The target is a glutaredoxin family protein from Dehalococcoidia bacterium.

Target sequence: MTDPDVVVYTQPHCAACSQVEHFLESRGVPFTLYDVSQDVAALNEIVSRGYMGTPVTRVGDRWVAGFRRKELESLLHDR

Starting antibody, heavy-chain and light-chain variable domains, each numbered sequentially from its first residue: VH: QVQLQQSGAELVRPGTSVKISCKASGYDFKRLIIGWVKQRPGHGLEWIGDISIRKNKANYNEKFKGKATLTADTSSSTAYMQLSSLTSEDSAVYFCATAYELKTYWGQGTTLTVSS VL: DIQMTQSSSSFSVSLGDRTTITCKASEDIEDDVAWFQQKPGNAPRLLISGAKYLETGVPSRFSGSGSGKDYTLSITSLQTEDVATYYCQQLFSLPYTFGGGTKLEIK

Co-folded model of the target and the binder:
């Protein structure tokens, strides 16, 4: 039906990952989680793009490393 | 799109409990967070707490711990707020609310009157 | 808890005038502010999210601004249907507190 519009690459025991998830949930924004510790394709996706860790969030075709509240807010509203 | 339908007005006696329902439709209920808000005349809006349906986990304003209990039933797509040990201070309009795609949706409100 | 203060509880303005409603947070809330309009007998209606993002379907005479602790809701060219109570809410940290409300009346 539809591609995921918002994707979060996450891993266990990642406080910043939890912050991104909460930020999206509180705004009612649907998202797909990929746990890079359990999904080698997901890990390769972010590594191949030069990201060194989690969280990494994709909003449409835009990518955000870390928990960057204002950037995430802007990207969600620009969708 | 998302709609929240609350249960009807309640007239109850002090010292009793009441359970207010908030039925959601128009989206996957399990993805919602349902918030609850109290409004007394002259006191504005007070955030009571919310419940993450997916996590089955509630967060409470400390002021309402022990007063309010938030639960949900996914089979009926309904969130509940139970208010216990009712006093006249609990007389208010209570709203449920949720967010979907950056928009906020509100129930119509439930008026609770605790007669002394 | 973060306190949200709306210093004016009410005021009257003339039709067509510009007015502003202010909301002050007790600490920096990083623009995580929503503004709501409420008319008697109705649930609140979202006007502005993220301090400045106008909700779809809200007239463009409404706008939001501010940063840090200080936020404003502006209404230009005030209309009769704008008579309501306006609330700010911070969504930065639990509990997600509201301001006390500002009732807007027309002279």
């Amino acid at each position: 039906m539809t591609d995921p519009d918002v994707v979060v690459y996450t891993q266990p025991h990642c406080a910043a990952c939890s912050q991104v998830e909460h930020f999206l949930e509180s705004r009612g924004v649907p998202f797909t989680l990929y746990d890079v510790s359990q999904d080698v394709a997901a890990l390769n996706e972010i590594v191949s793009r030069g990201y060194m860790g989690t969280p990494v969030t994709r909003v449409g075709d835009r990518w955000v490393a870390g928990f960057r509240r204002k950037e995430l807010e802007s990207l969600l509203h620009d969708r | 799109q998302v709609q929240l339908q609350q249960s009807g007005a309640e007239l109850v006696r002090p010292g009793t409990s009441v359970k207010i329902s908030c039925k959601a439709s128009g989206y996957d209920f399990k993805r919602l967070i349902i918030g609850w808000v109290k409004q007394r005349p002259g006191h504005g809006l007070e955030w009571i707490g919310d419940i993450s349906i997916r996590k089955n986990k509630a967060n409470y304003n400390e002021k309402f711990k022990g007063k309010a209990t938030l639960t949900a039933d996914t089979s009926s797509s309904t969130a509940y707020m139970q208010l216990s040990s009712l006093t006249s201070e609990d007389s208010a309009v209570y709203f449920c609310a949720t967010a979907y795609e950056l928009k906020t949706y509100w129930g119509q409100g439930t008026t609770l009157t605790v007669s002394s | 808890d973060i306190q949200m203060t709306q210093s004016s509880s009410s005021f009257s303005v003339s039709l067509g005038d510009r007015t502003t409603i202010t909301c002050k947070a007790s600490e920096d809330i990083e623009d995580d502010v929503a503004w709501f309009q409420q008319k008697p007998g109705n649930a609140p209606r979202l006007l502005i999210s993220g301090a400045k993002y106008l909700e779809t379907g809200v007239p463009s005479r409404f706008s939001g601004s501010g940063s840090g602790k200080d936020y404003t809701l502006s209404i230009t060219s005030l209309q009769t249907e704008d008579v309501a109570t306006y609330y700010c809410q911070q969504l930065f940290s639990l509990p997600y507190t509201f301001g006390g409300g500002t009732k807007l009346e027309i002279k």

The structures and the binding outcomes described here are all computed predictions; none of them has been measured.

The first candidate carries two edits, heavy-chain Leu102→His and light-chain Asp32→Trp, and it is far inferior to the starting antibody by the score, so the start stays as the working design. Leu102, in CDR-H3, packs on the target's Arg27, Val29, Leu76 and His77, and its backbone hydrogen-bonds with the backbone of Arg27. Asp32, in CDR-L1, forms salt bridges with the target's Arg27 and Arg69, although it also sits near the like charge of Glu73. With both edits in place, the model no longer settles either residue in a position that can be trusted. A likely reason is that histidine is more polar than leucine in a greasy contact, while tryptophan gives up a negative charge facing two arginines. The pair doesn't show which edit does the damage.

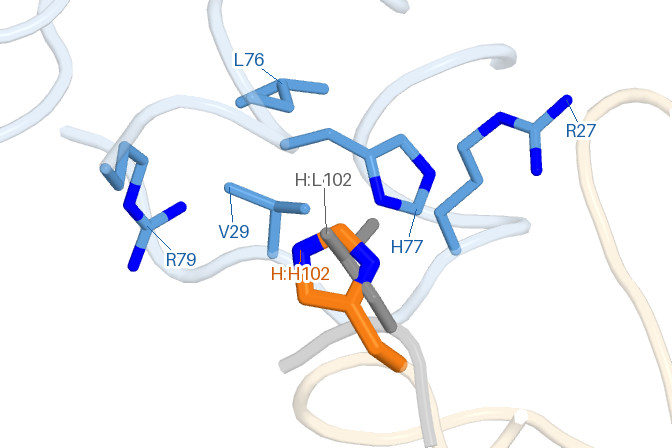
Heavy-chain Leu102→His beside the target's Arg27, Val29, Leu76, His77 and Arg79, with the old side chain in gray, the new one in orange and the target's residues in blue. Throughout, dashed lines are the polar contacts of just the one model drawn; the discussion ignores those that don't recur across predictions.

The next candidate has heavy-chain Tyr27→Arg in CDR-H1. It is level with the working design by the score and isn't carried forward. Tyr27 only grazes the target's Pro30, and Arg27 of the heavy chain makes no lasting contact at all. The old side chain contributes little at the interface, so there is probably little to lose by replacing it.

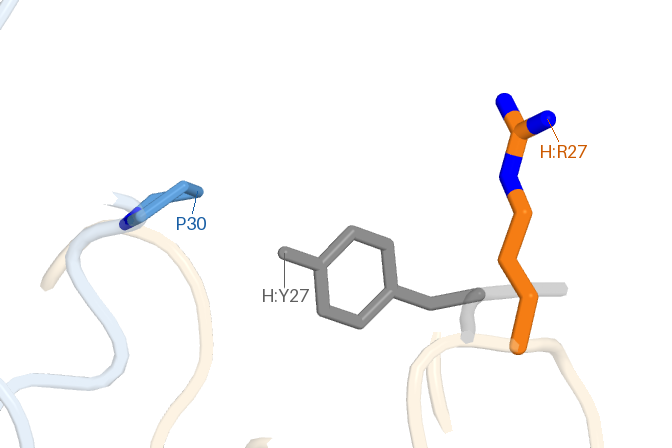
Heavy-chain Tyr27→Arg near the target's Pro30.

Heavy-chain Ala99→Lys and light-chain Asp32→Ser come together in the third candidate, which is about equal to the working design by the score; the working design is unchanged. Ala99, in CDR-H3, packs on the target's Arg27, and Lys99 still does, even though it brings a positive charge to a positive residue. Ser32 has no charge, so the salt bridges from Asp32 to the target's Arg27 and Arg69 are gone and only slight contact with them remains. The contacts alone would suggest a loss, and they don't explain why none is predicted. One edit may offset the other, but this pair can't show it.

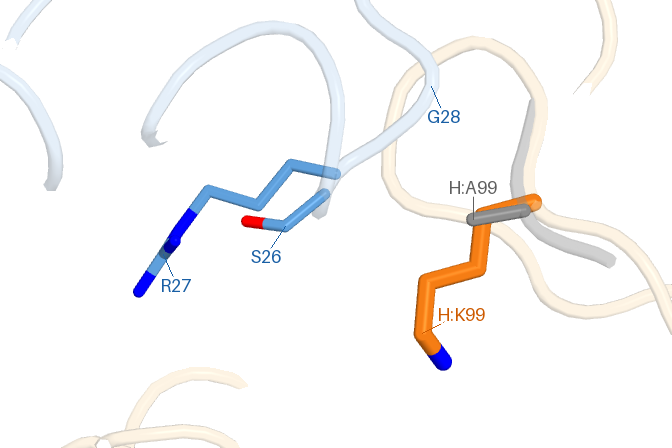
Heavy-chain Ala99→Lys beside the target's Ser26, Arg27 and Gly28.

The fourth candidate edits two neighbors in CDR-L3, light-chain Leu91→Gly and light-chain Phe92→Tyr. It is superior by the score, and both edits go into the working design. Leu91 has no lasting contact with the target, while Gly91 just reaches Arg69. Phe92 packs on Arg69; Tyr92 keeps that packing and adds a hydrogen bond from its own backbone to Arg69. In CDR-L1, Asp31 also comes to pack on the target's Lys70. Since the new hydrogen bond comes from the backbone, it can't be credited to tyrosine's hydroxyl. Perhaps the small glycine lets the loop sit a little differently, but the two edits are not separated.

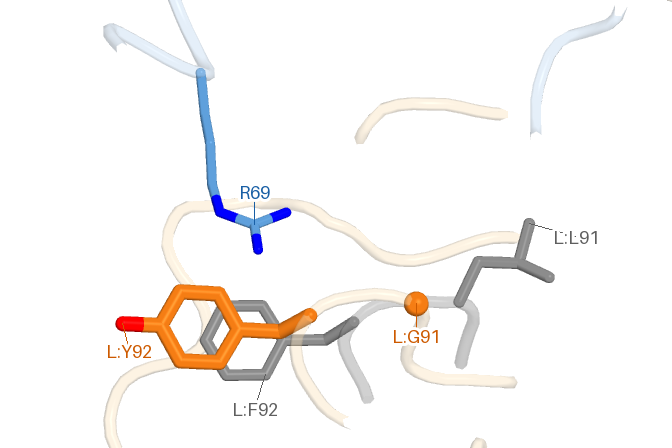
Light-chain Phe92→Tyr and Leu91→Gly beside the target's Arg69.

Next come light-chain Glu30→Asp in CDR-L1 and light-chain Tyr53→Asn in CDR-L2. By the score this candidate is far inferior, and the working design stands. Glu30 packs on the target's Arg69; the shorter Asp30 forms a salt bridge with Lys70 instead. Tyr53 packs on Glu73 and His77, whereas Asn53 keeps only His77. On the heavy chain, Asp50 gains a hydrogen bond to His22, Ser52 one to Glu25, and Arg54 a salt bridge with Glu21. Against that, heavy-chain Lys55 loses its salt bridge with Glu25 and light-chain Ser49 its hydrogen bond to His77. The swap of a broad aromatic ring for a small polar group at position 53 is a plausible cause, though Glu30→Asp may share in it.

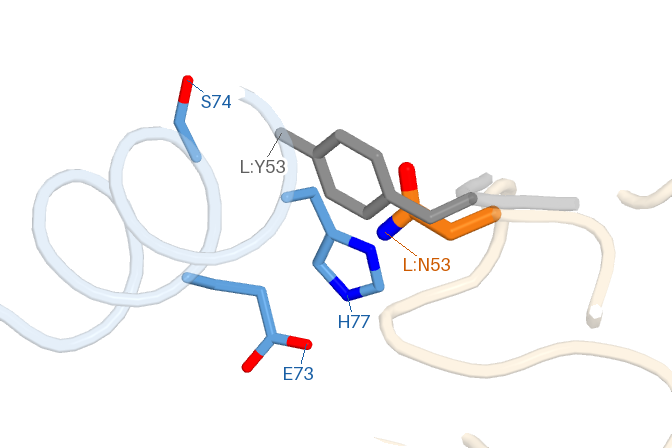
Light-chain Tyr53→Asn beside the target's Glu73, Ser74 and His77.

Heavy-chain Tyr100→Thr, in CDR-H3, is the only edit in the sixth candidate, which is plainly inferior by the score and is set aside. In the working design Tyr100 lightly touches the target's Arg27, Gly28 and Pro30; Thr100 still brushes the first two but no longer reaches Pro30. Elsewhere on the heavy chain, Asp50 gains a hydrogen bond to His22, while Arg54 and Lys55 both form salt bridges with Glu21, Lys55 giving up its bridge to Glu25. Those polar gains don't rescue the candidate. The drop probably reflects the loss of tyrosine's large aromatic surface beside the proline.

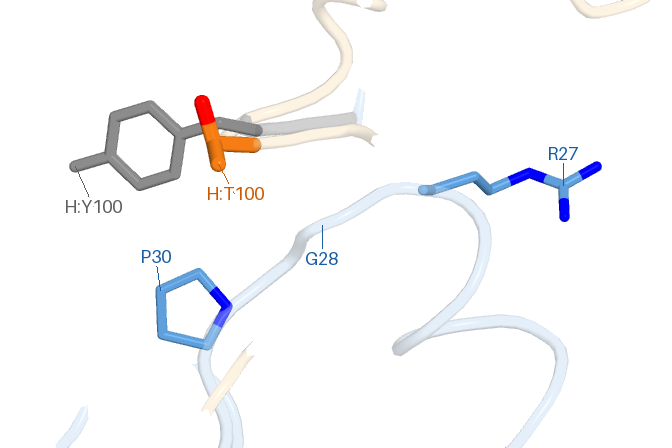
Heavy-chain Tyr100→Thr beside the target's Arg27, Gly28 and Pro30.

The seventh candidate makes a small change of shape in CDR-H1, heavy-chain Ile33→Leu. It is superior by the score and becomes the working design. Leucine packs on the target's Glu25 just as isoleucine does, so the direct contact hardly differs. Around it, heavy-chain Asp50 gains a hydrogen bond to His22, Ser52 one to Glu25, and Arg54 a salt bridge with Glu21, while heavy-chain Lys55 loses its bridge to Glu25 and light-chain Ser49 its hydrogen bond to His77. The differently branched side chain may suit these neighbors better. Yet the same set of shifts accompanies the far inferior Glu30→Asp and Tyr53→Asn pair, so they can't be a full explanation.

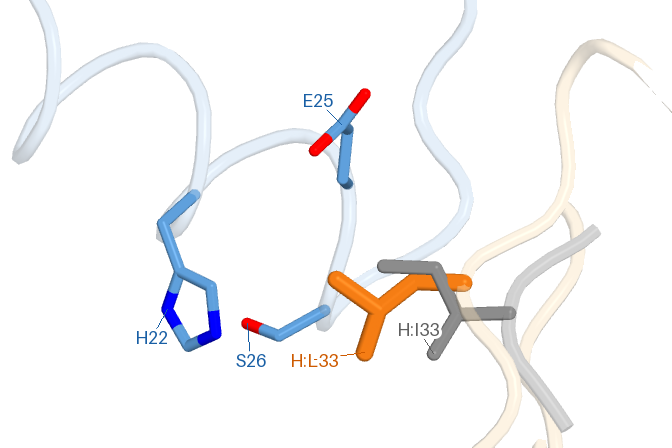
Heavy-chain Ile33→Leu beside the target's His22, Glu25 and Ser26.

Two heavy-chain edits follow, Arg31→Lys in CDR-H1 and Glu101→Gln in CDR-H3. The score puts this candidate level with the working design, which is kept. Arg31 only skims the target's Pro30 and Phe31, and Lys31 has no lasting contact. Gln101 keeps the backbone-to-backbone hydrogen bond with Gly28 but, being neutral, loses the salt bridge that Glu101 makes with the target's Arg79. Heavy-chain Leu33 also comes to pack on His22. The preserved backbone bond may be why so little changes.

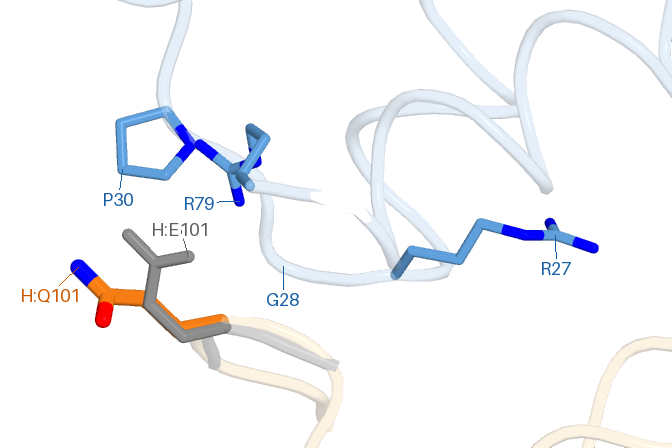
Heavy-chain Glu101→Gln beside the target's Arg27, Gly28, Pro30 and Arg79.

Light-chain Glu55→Gln, in CDR-L2, gives a candidate that is neither superior nor inferior by the score, and it isn't adopted. Glu55 has no steady partner on the target, and Gln55 merely brushes His77. Light-chain Ser49 regains a hydrogen bond to His77, and heavy-chain Leu33 packs on His22 as well. These additions bring no predicted gain, and the contacts don't say why.

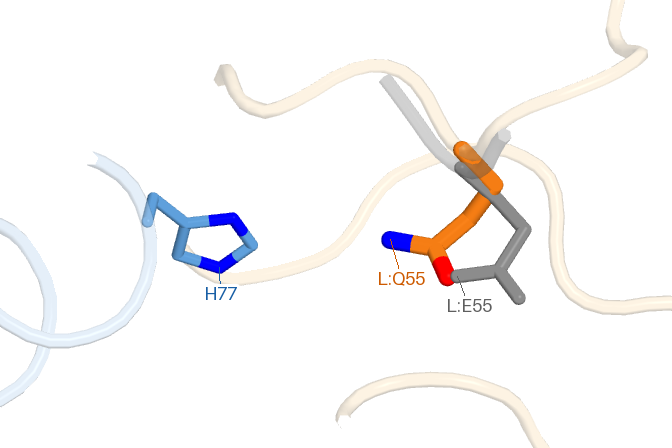
Light-chain Glu55→Gln near the target's His77.

In the tenth candidate, heavy-chain Glu101→Gln is paired with light-chain Ser93→Asn in CDR-L3. The result is about equal by the score, and the working design carries on unchanged. Gln101 again holds the backbone hydrogen bond with Gly28 and gives up the salt bridge with Arg79, and Leu33 of the heavy chain again packs on His22. Neither Ser93 nor Asn93 has a lasting contact with the target, which fits an edit of little consequence.

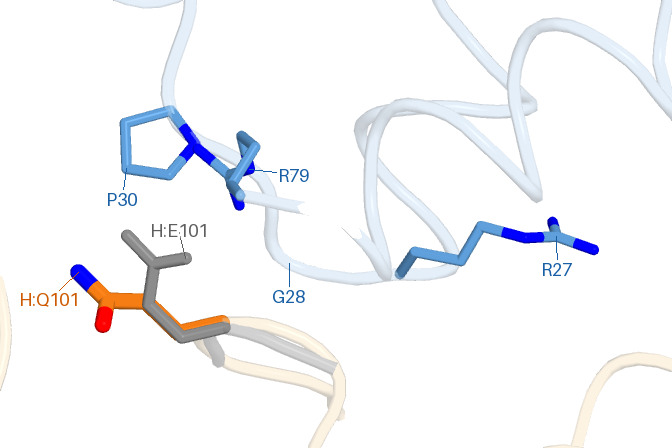
Heavy-chain Glu101→Gln, from the candidate that also carries Ser93→Asn, with the target's Arg27, Gly28, Pro30 and Arg79.

Heavy-chain Glu101→Gln appears next with heavy-chain Thr104→Glu, also in CDR-H3. This candidate, too, is level by the score and isn't carried forward. Position 104 makes no steady contact with the target as threonine or as glutamate, so its new negative charge has no evident partner. At position 101 the exchange is as before: the salt bridge with Arg79 goes, the backbone bond with Gly28 stays, and Leu33 adds packing on His22.

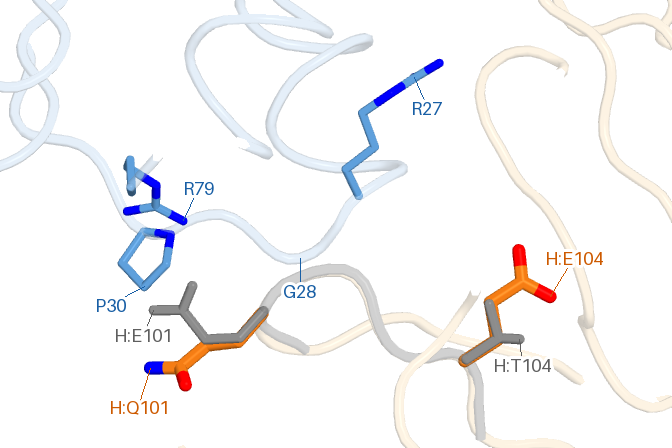
Heavy-chain Glu101→Gln and Thr104→Glu, with the target's Arg27, Gly28, Pro30 and Arg79.

The twelfth candidate combines heavy-chain Leu33→Ser and heavy-chain Leu102→Trp. It is far inferior by the score, and the working design is retained. Ser33 still packs on the target's Glu25, though with a smaller, more polar side chain. Trp102 keeps Val29 and Leu76 but loses its packing on Arg27 and His77, along with the backbone hydrogen bond with Arg27. Farther off, heavy-chain Arg54 no longer packs on Phe31, Glu101 loses its bridge to Arg79, and light-chain Glu30 comes away from Arg69; a backbone hydrogen bond from light-chain Gly91 to Arg69 is the one gain. Tryptophan is probably too bulky for the place leucine fills, but the serine may contribute.

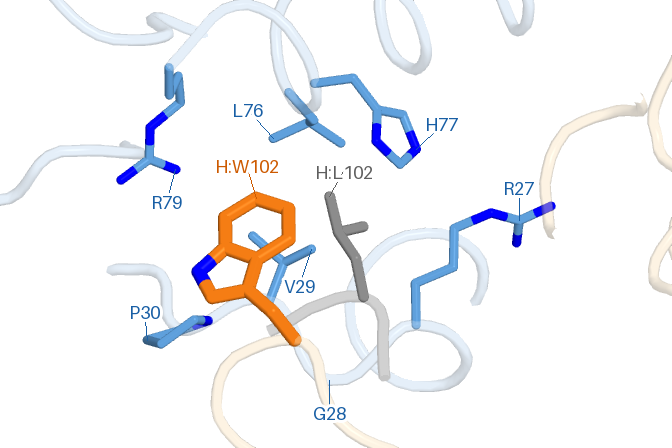
Heavy-chain Leu102→Trp beside the target's Arg27, Gly28, Val29, Pro30, Leu76, His77 and Arg79.

Heavy-chain Glu101→Gln is then tried alone. By the score it matches the working design, which stays in place. The salt bridge with Arg79 is lost, the backbone hydrogen bond with Gly28 holds, and Leu33 packs on His22. With no second edit to blur the reading, the charge at position 101 seems to add little to predicted binding.

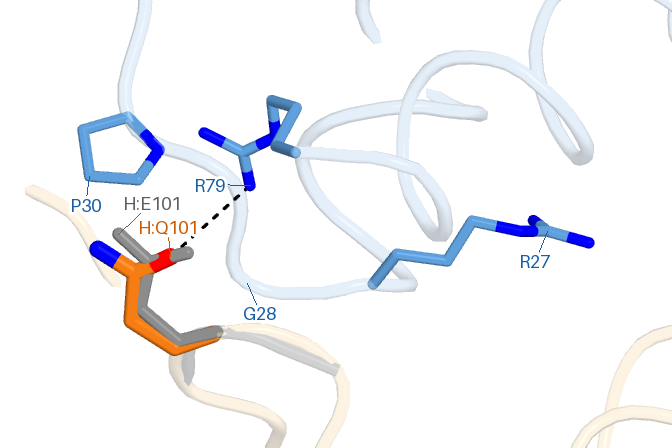
Heavy-chain Glu101→Gln as a single edit, with the target's Arg27, Gly28, Pro30 and Arg79.

Light-chain Ser93→Asn also gets a candidate of its own, again on a par with the working design by the score and not adopted. Neither side chain has a steady contact with the target, and no other contact shifts, so a flat result is what one would expect.

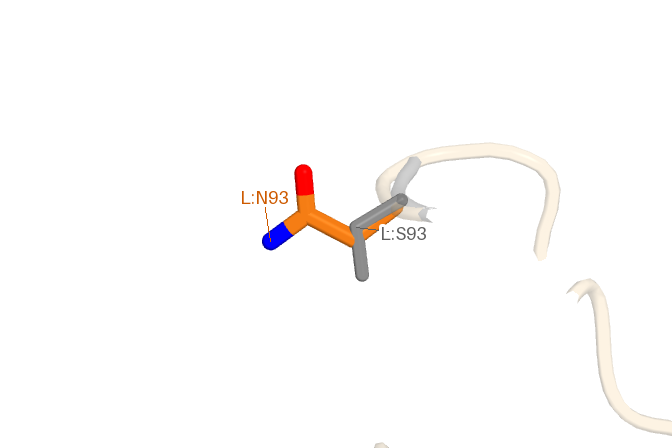
Light-chain Ser93→Asn, with no target residue close enough to be drawn.

The last candidate has heavy-chain Lys103→Val in CDR-H3. The score shows no real difference, and the working design is kept. Neither lysine nor valine holds a contact with the target here. Heavy-chain Leu33 packs on His22 and light-chain Gly91 gains a backbone hydrogen bond to Arg69, but neither shift comes with a predicted benefit.

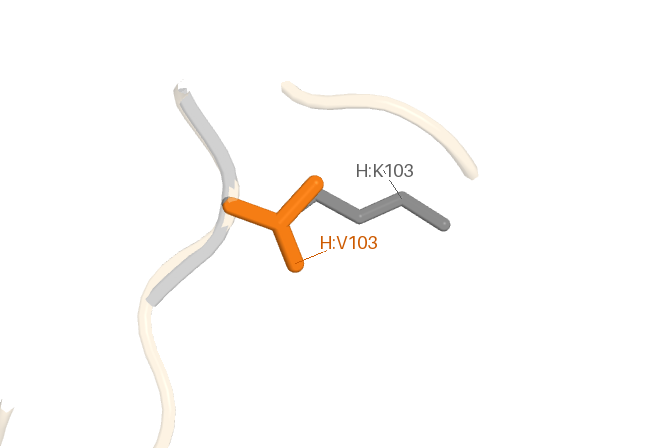
Heavy-chain Lys103→Val, with no target residue close enough to be drawn.

The best design overall is therefore the one reached with heavy-chain Ile33→Leu, on top of light-chain Leu91→Gly and Phe92→Tyr. By the score it is far superior to the starting antibody.

Final design, heavy chain and light chain: VH: QVQLQQSGAELVRPGTSVKISCKASGYDFKRLLIGWVKQRPGHGLEWIGDISIRKNKANYNEKFKGKATLTADTSSSTAYMQLSSLTSEDSAVYFCATAYELKTYWGQGTTLTVSS VL: DIQMTQSSSSFSVSLGDRTTITCKASEDIEDDVAWFQQKPGNAPRLLISGAKYLETGVPSRFSGSGSGKDYTLSITSLQTEDVATYYCQQGYSLPYTFGGGTKLEIK

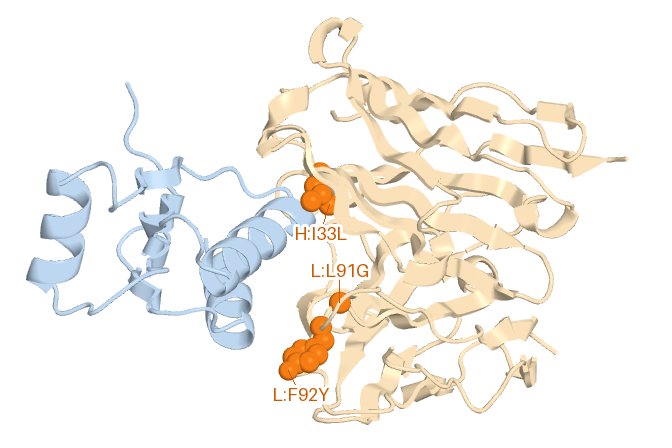
The whole final complex, with the target in pale blue, the binder in pale orange and the side chains that differ from the start shown as orange spheres.

The predictions favor a binder that matches this target's charges on both sides of a small greasy center. At that center, heavy-chain position 102 wants leucine, against Val29, Leu76 and the side chains of Arg27 and His77; histidine and tryptophan both go with large predicted losses there, each alongside a second edit. Next to it, position 100 favors tyrosine over threonine. At heavy-chain position 33, leucine is preferred to isoleucine, and serine is a risk, though it was tried only together with Trp102.

The target's Glu21 and Glu25 call for basic side chains, which heavy-chain Arg54 and Lys55 supply, with Asp50 and Ser52 adding hydrogen bonds to His22 and Glu25. None of these four was edited, so their value is inferred from contacts alone. On the light chain, acidic residues at positions 30, 31 and 32 suit the target's Arg69, Lys70 and Arg27. The charge at 32 may not be essential, since serine is tolerated there alongside Lys99. An aromatic residue suits position 92, against Arg69, with tyrosine beside Gly91 the favored pairing, and tyrosine looks worth keeping at position 53, against Glu73 and His77.

What to avoid, then, is polar or oversized side chains at the greasy center and, more tentatively, the loss of the aromatic ring at light-chain position 53. Heavy-chain positions 27, 101 and 103 and light-chain positions 55 and 93 tolerate the single edits tried, so they offer room for change but little predicted gain.